Student: The target is BolA-like protein 2 from Cyclorrhapha: MTQPNNRPGFITNSRLVPPAHTFGKKKTPKMSKYTAKYLEDKLKEQLQAQHVQVTDESDGCGGKFSVVIVSEAFKNKTLLQKHRLVNSTLAEELKEIHAFSQKSYTPEEWEKVQQQQQ

The starting binder is this nanobody, numbered sequentially along its chain: QVQLVESGGALVQPGGSLRLSCAASGFTVSENNLRWYRQAPGKEREWVAYINSSRGRTSYEDSVKGRFTISRDDARNTVYLQMNSLKPEDTAVYYCAKTELTDDGYQVSSWGQGTQVTVSS

A model of the two together, with the target as the first chain:
Amino acid sequence: MTQPNNRPGFITNSRLVPPAHTFGKKKTPKMSKYTAKYLEDKLKEQLQAQHVQVTDESDGCGGKFSVVIVSEAFKNKTLLQKHRLVNSTLAEELKEIHAFSQKSYTPEEWEKVQQQQQ
Amino acid sequence: QVQLVESGGALVQPGGSLRLSCAASGFTVSENNLRWYRQAPGKEREWVAYINSSRGRTSYEDSVKGRFTISRDDARNTVYLQMNSLKPEDTAVYYCAKTELTDDGYQVSSWGQGTQVTVSS
Repeated sequence: MTQPNNRPGFITNSRLVPPAHTFGKKKTPKMSKYTAKYLEDKLKEQLQAQHVQVTDESDGCGGKFSVVIVSEAFKNKTLLQKHRLVNSTLAEELKEIHAFSQKSYTPEEWEKVQQQQQ
Repeated sequence: QVQLVESGGALVQPGGSLRLSCAASGFTVSENNLRWYRQAPGKEREWVAYINSSRGRTSYEDSVKGRFTISRDDARNTVYLQMNSLKPEDTAVYYCAKTELTDDGYQVSSWGQGTQVTVSS
């Protein structure tokens, strides 16, 4: 007895599991050309960062990222000034990235954060 | 007058080692941010390593980490790049650069003329 639910996924031809981007509500499922690795490399170079961690929160589509950046470039800067420096550094990329959040630390601040994380 | 003069580029075999020098004048290397860049034929110039002014912190592009070491000799006002375990992919003109922190991040304010490194069997 075949399963009574004709699940649409029972197509057994050589079809691969399709990408799911066509099933959601969307306007433009287009991926950004920027990857987490690209952003890490650029931030490391442009901010002389000793630690960069970039997370692609868009399941690989390149539209949403969060970053952790550790750099001496942030010394003596307010939170707003740190955000401006990072945003200016990534000005071209942020034209195509839909959501971007940052945690930007001096090396000294980063040491405190790591010591507080058991 | 700020000047950066690279030397030590050579033809070496894969697996070999080479040390590049960057002699600086017109400024003190210990008080400034220095970098090595490289440019392979047909490619854009890319960052390789830096050494910063304050505590001499260093960082490296991923493909050279563990093989290359940037250092400086404050008495000679010179920055070095020790390159070990060289690969054909390391073939490039290597440039020393001085950078300044700006509102848009670190930017190169002075370049050296470059020194050719060729790694081939």

How does it sit?

Tutor: Every structure and binding change here is computed, not measured. The nanobody surrounds Q48, in a target loop, with N33, R35, Y50, T99 and Y106. Its framework residues Y37, W47 and D62 meet the target helix carrying K37, K44 and E45, while CDR2 reaches target E72 and CDR3 rests against A73.

Student: Is the Y50R/L101F design predicted to retain less affinity than the start?

Tutor: Yes, far less. Y50 in CDR2 lies against target Q48 and hydrogen-bonds to its backbone, while L101 in CDR3 touches target A73. The variant has no reliable pose, so neither the new charge nor the larger ring can be singled out.

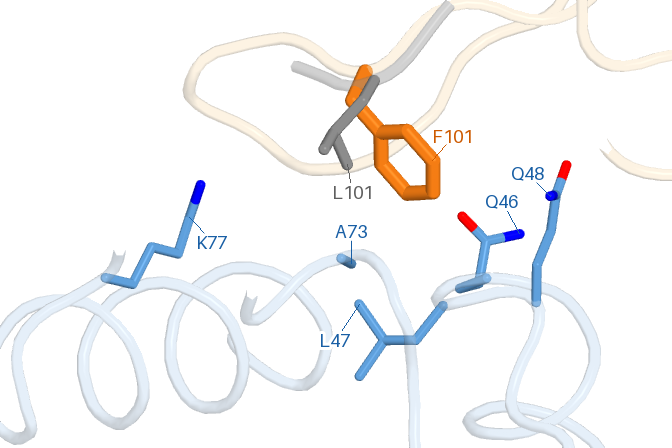
L101F overlaid on the earlier pose near target A73 and K77, with the old side chain gray, the new one orange and target residues blue. Dashes in these pictures mark polar contacts in a single prediction; only those that persist from model to model count as bonds in the text.

Student: Would Y50F/G105N disrupt binding?

Tutor: Yes, predicted binding is badly disrupted. Phenylalanine lacks the hydroxyl that lets Y50 hydrogen-bond, and asparagine adds bulk where CDR3's G105 grazes target Q46, L47, L85 and T89. Either could matter, but the new contacts are uncertain.

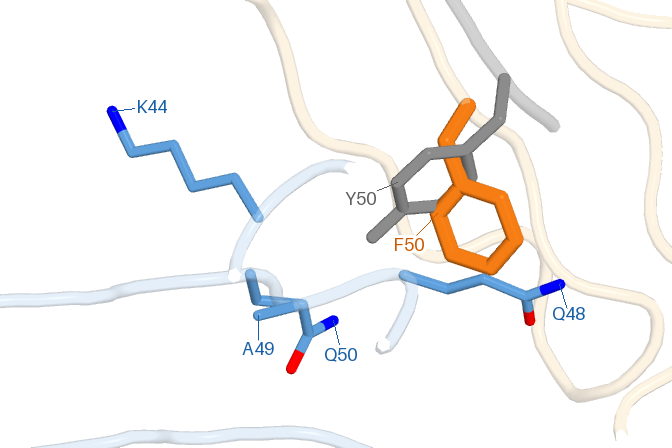
Y50F beside target K44, Q48 and A49.

Student: How does T99K affect the thermodynamic favourability of binding?

Tutor: It falls sharply in the prediction. T99 in CDR3 hydrogen-bonds to target Q48. The lysine variant cannot be placed with confidence, but a long, charged chain plausibly fits poorly in the crowd around that glutamine.

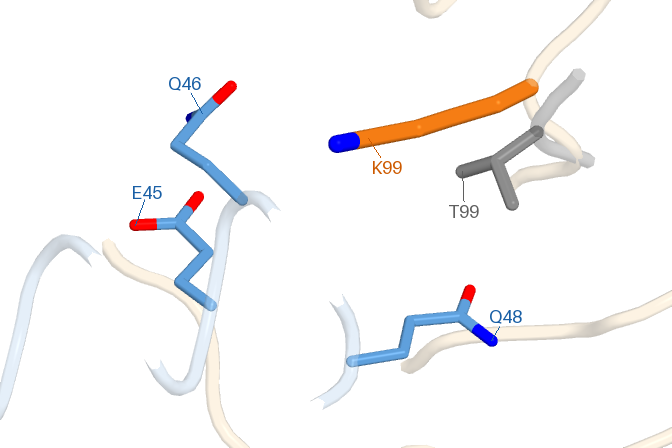
T99K overlaid on the earlier pose near target E45, Q46 and Q48.

Student: Does Y50G/S53P lose predicted affinity?

Tutor: No, it gains, and becomes the incumbent, the design we build on. In CDR2, G50 now only brushes target Q48, and P53 grazes E72, where serine had no lasting contact. Binder N33 and the I51 backbone gain hydrogen bonds to target Q48, while S54, R57 and T99 lose theirs to the target. Removing the ring may let the loop resettle, and proline may stiffen it.

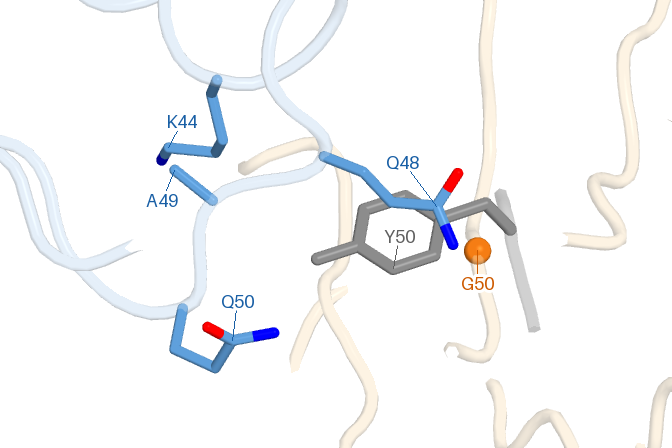
Y50G beside target K44, Q48 and A49.

Student: Would S59L/T99Q disrupt that design's binding?

Tutor: Yes, severely, according to the model. In the incumbent, CDR2's S59 and CDR3's T99 both sit lightly against target Q48. Larger replacements might crowd it, though there is no dependable pose to show that.

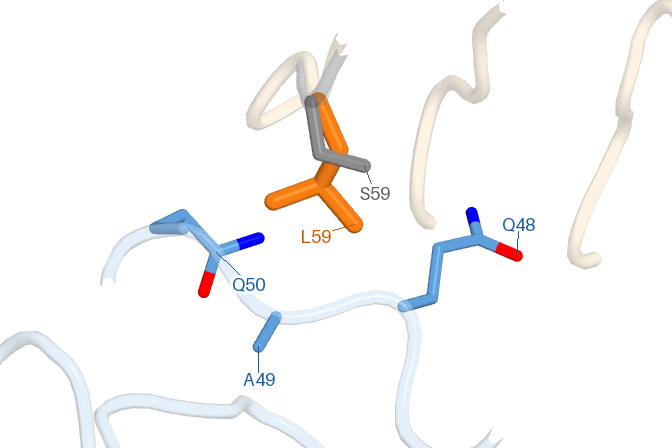
S59L overlaid on the earlier pose near target Q48, A49 and Q50.

Student: What does L34G/G105K do to the favourability of binding?

Tutor: It is predicted to drop steeply. L34 in CDR1 hardly meets target Q48, so glycine may instead loosen the nanobody's core. Lysine at 105 puts a long, charged chain where glycine skimmed target L47 and L85. The variant's placement is unresolved, so both ideas are inferences.

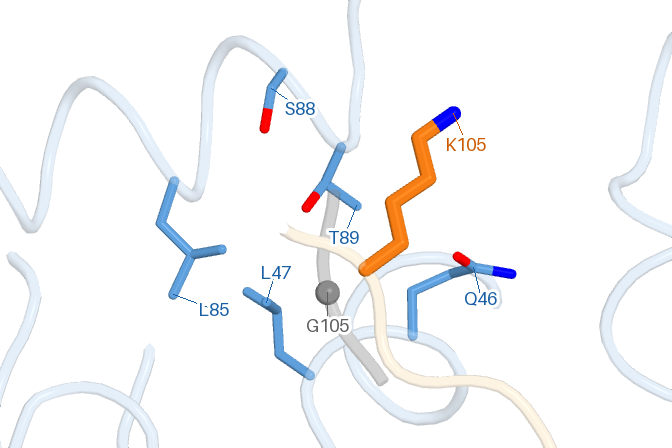
G105K beside target Q46, L47, L85 and T89.

Student: Does S59I/Y106E retain less predicted affinity than the incumbent?

Tutor: Yes, much less. Y106 in CDR3 lies against target L47, Q48 and A73, and pairs backbones with Q46. Glutamate swaps that broad ring for a charge, while isoleucine enlarges the lightly engaged S59. No trustworthy pose separates their effects.

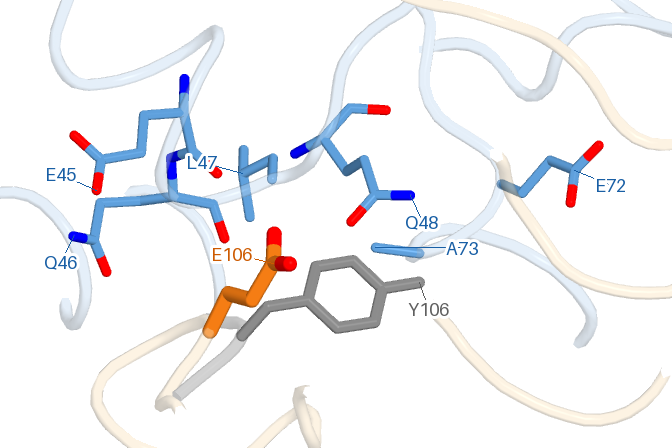
Y106E overlaid on the earlier pose near target L47, Q48 and A73.

Student: Would R35W/D104Y interfere with binding?

Tutor: Yes, modelled binding suffers greatly. R35 in CDR1 forms a salt bridge with target E45 and hydrogen-bonds to its backbone and to Q48, a network tryptophan is unlikely to reproduce. Tyrosine might also disturb the backbone bond from CDR3's D104 to target T89. Where either ring ends up is unclear.

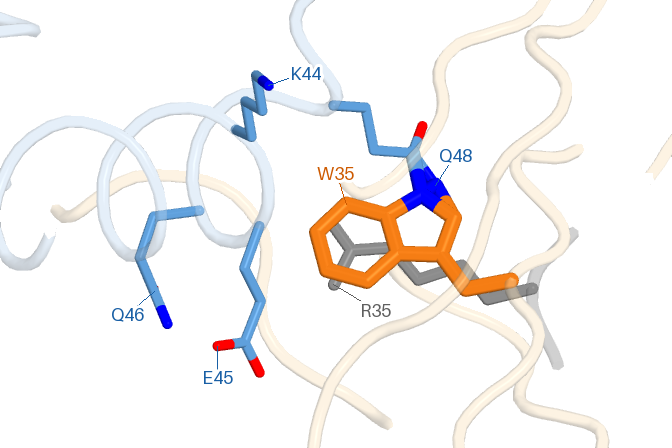
R35W beside target E45 and Q48.

Student: How does favourability respond to N33S/N52L?

Tutor: The computed favourability plunges. N33 in CDR1 hydrogen-bonds to target Q48, and N52 in CDR2 bonds to both Q48 and E72. Serine has less reach and leucine's side chain cannot hydrogen-bond, which may explain the loss, although no firm pose emerges.

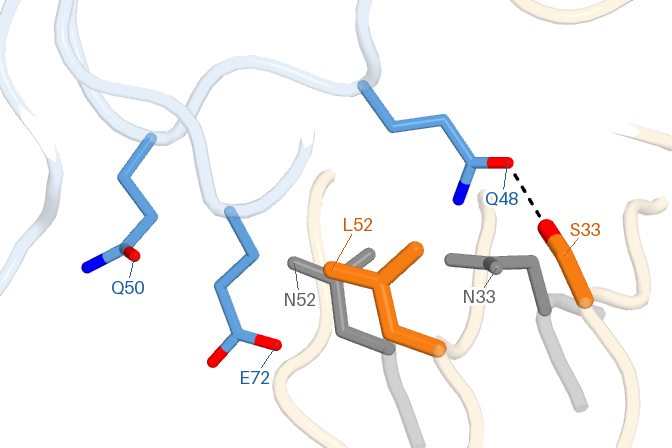
N33S/N52L beside target Q48, Q50 and E72.

Student: Is P53K/Y106L expected to hold less affinity?

Tutor: Yes, far less. Leucine is hydrophobic but may not cover target L47, Q48 and A73 as the ring does. Lysine gives up proline's rigidity beside target E72. With the pose uncertain, either could be responsible.

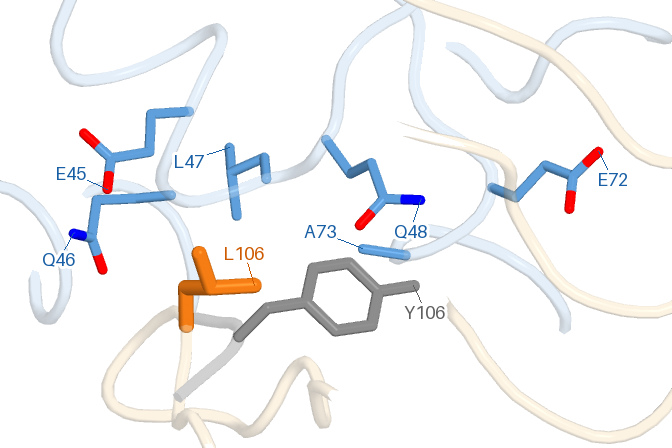
Y106L overlaid on the earlier pose near target L47, Q48 and A73.

Student: Would N52K/D104Y disrupt binding?

Tutor: Yes, the predicted loss is large. Lysine may be too long to bridge target Q48 and E72 as N52 does, and tyrosine again adds bulk near target T89. The variant lacks a convincing pose, and neither mutation is tested alone.

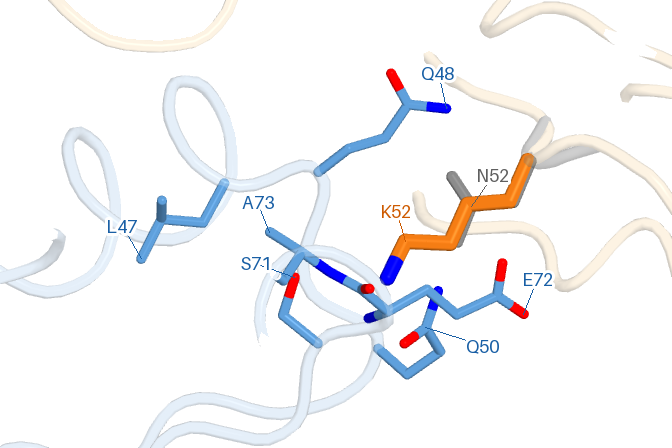
N52K overlaid on the earlier pose near target Q48 and E72.

Student: How is favourability affected by L101V/D103G?

Tutor: It goes far down in the model. In CDR3, valine shortens the side chain that meets target A73, and glycine adds flexibility where D103 skims target L85 and S88. The new placement is unreliable, and those modest contacts hardly explain so large a loss.

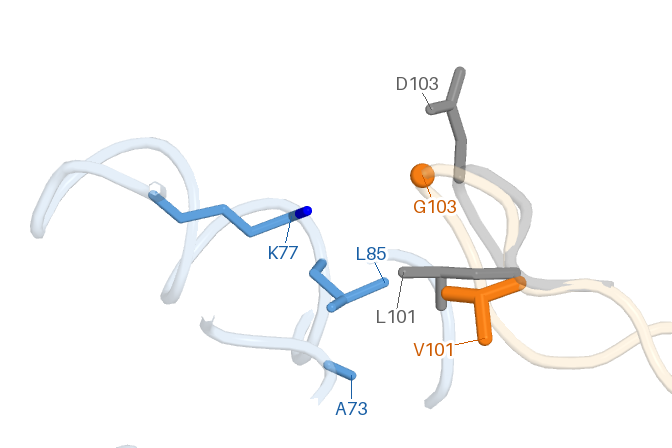
L101V/D103G overlaid on the earlier pose near target A73, K77 and L85.

Student: Does N52L/R57F retain less predicted affinity?

Tutor: Yes, much less. L52 still touches target Q48 but loses the hydrogen bonds to it and E72. Also in CDR2, F57 rests on target Q50 and E72, without arginine's salt bridges to E72, E108 and E111. Binder N33 and I51 lose their bonds to Q48 too. Nonpolar contact seems a poor substitute on this polar patch.

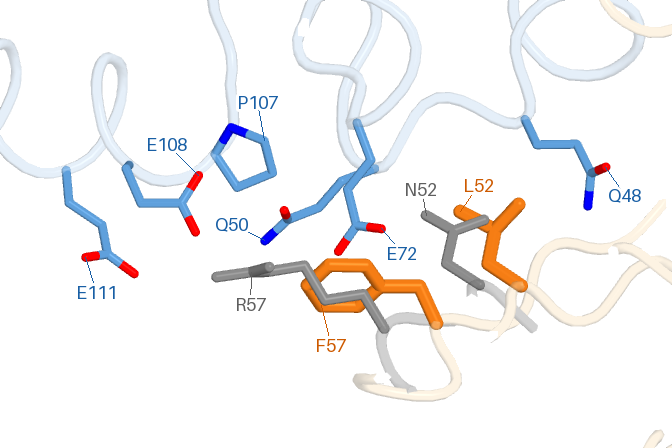
N52L/R57F beside target Q48, Q50, E72 and E108.

Student: Would R57S disrupt binding?

Tutor: No, it enhances predicted binding and becomes the incumbent. Arginine's salt bridges and its contact with target Q50 and P107 give way to a serine hydrogen bond with E72. Exposed salt bridges often contribute little, and a short polar chain may cost less to hold still. So lost charge alone probably doesn't explain the previous result.

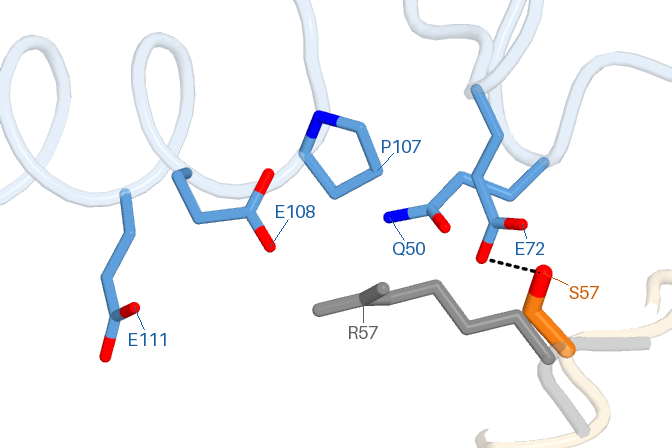
R57S beside target Q50, E72, E108 and E111.

Student: What happens to favourability with S59Y/D104N?

Tutor: It is predicted to rise, and both mutations are kept. Where serine made only glancing contact, Y59 lies against target Q48 and hydrogen-bonds to it, a combination leucine and isoleucine side chains cannot offer. N104 keeps the backbone bond to target T89. Binder T99 and Q107 gain bonds to target Q48 and Q46 respectively, while I51 loses its own. The contacts point toward tyrosine, but the pair shares the credit.

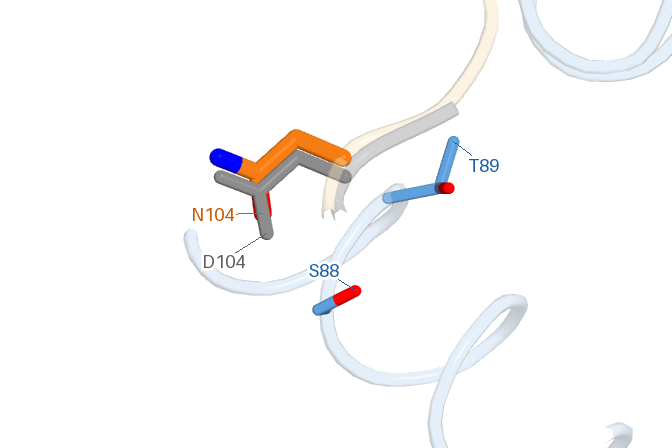
D104N beside target S88 and T89.

Student: Does G50Y leave less predicted affinity than the incumbent has?

Tutor: Yes, less, so glycine stays. Glycine has no persistent contact here, whereas tyrosine touches target K44, Q48 and A49 and bonds to the K44 and A49 backbones. Yet binder R35 loses its salt bridge to target E45, Y37 its hydrogen bond there, and W47 its contact with K44. The ring appears to gain contacts at its neighbours' expense.

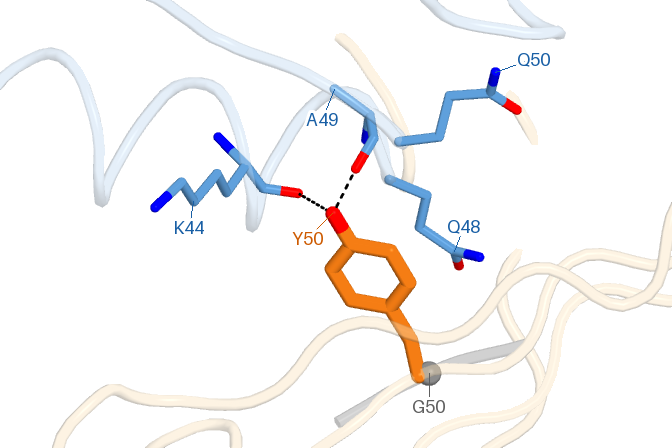
G50Y beside target K44, Q48 and A49.

Student: Would T58D/G105A disrupt binding?

Tutor: No, modelled binding improves, making this the incumbent. D58 in CDR2 only grazes target Q50, as threonine did, while A105 turns glycine's light touch into packing against target Q46. A methyl group may fit where asparagine and lysine would not. Binder P53 and S54 engage target E72, although N33 releases Q48 and R35 loses its salt bridge to E45. Neither mutation's share is isolated.

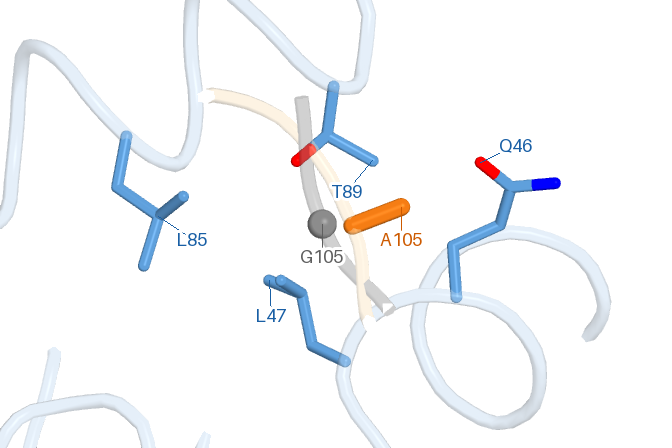
G105A beside target Q46, L47, L85 and T89.

Student: Which design ranks best overall?

Tutor: The one carrying Y50G/S53P/R57S/T58D/S59Y/D104N/G105A. It has a confidently modelled interface and is predicted to bind far better than the start: QVQLVESGGALVQPGGSLRLSCAASGFTVSENNLRWYRQAPGKEREWVAGINPSRGSDYYEDSVKGRFTISRDDARNTVYLQMNSLKPEDTAVYYCAKTELTDNAYQVSSWGQGTQVTVSS

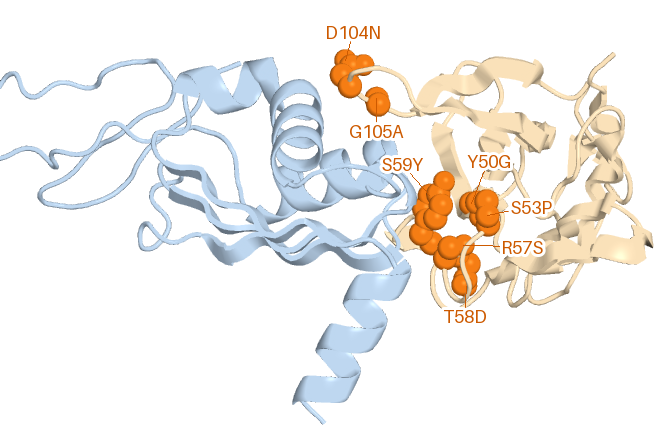
The final complex, with the target pale blue, the binder pale orange and side chains that differ from the start as orange spheres.

Student: What does this target want from a binder?

Tutor: The predictions favour surrounding target Q48 with hydrogen-bonding partners, here N52, Y59 and T99, with the ring of Y106 covering L47, Q48 and A73. Binder R35, W47 and D62 hold the neighbouring helix through hydrogen bonding, packing and salt bridges. Single mutations support glycine over tyrosine at binder position 50, serine over arginine at 57 and threonine over lysine at 99.

Paired mutations give more tentative advice: keep binder position 105 small, and avoid losing the ring at 106, the arginine at 35 or the asparagine at 52. Above all, the predictions favour side chains that fit without disturbing their neighbours' contacts.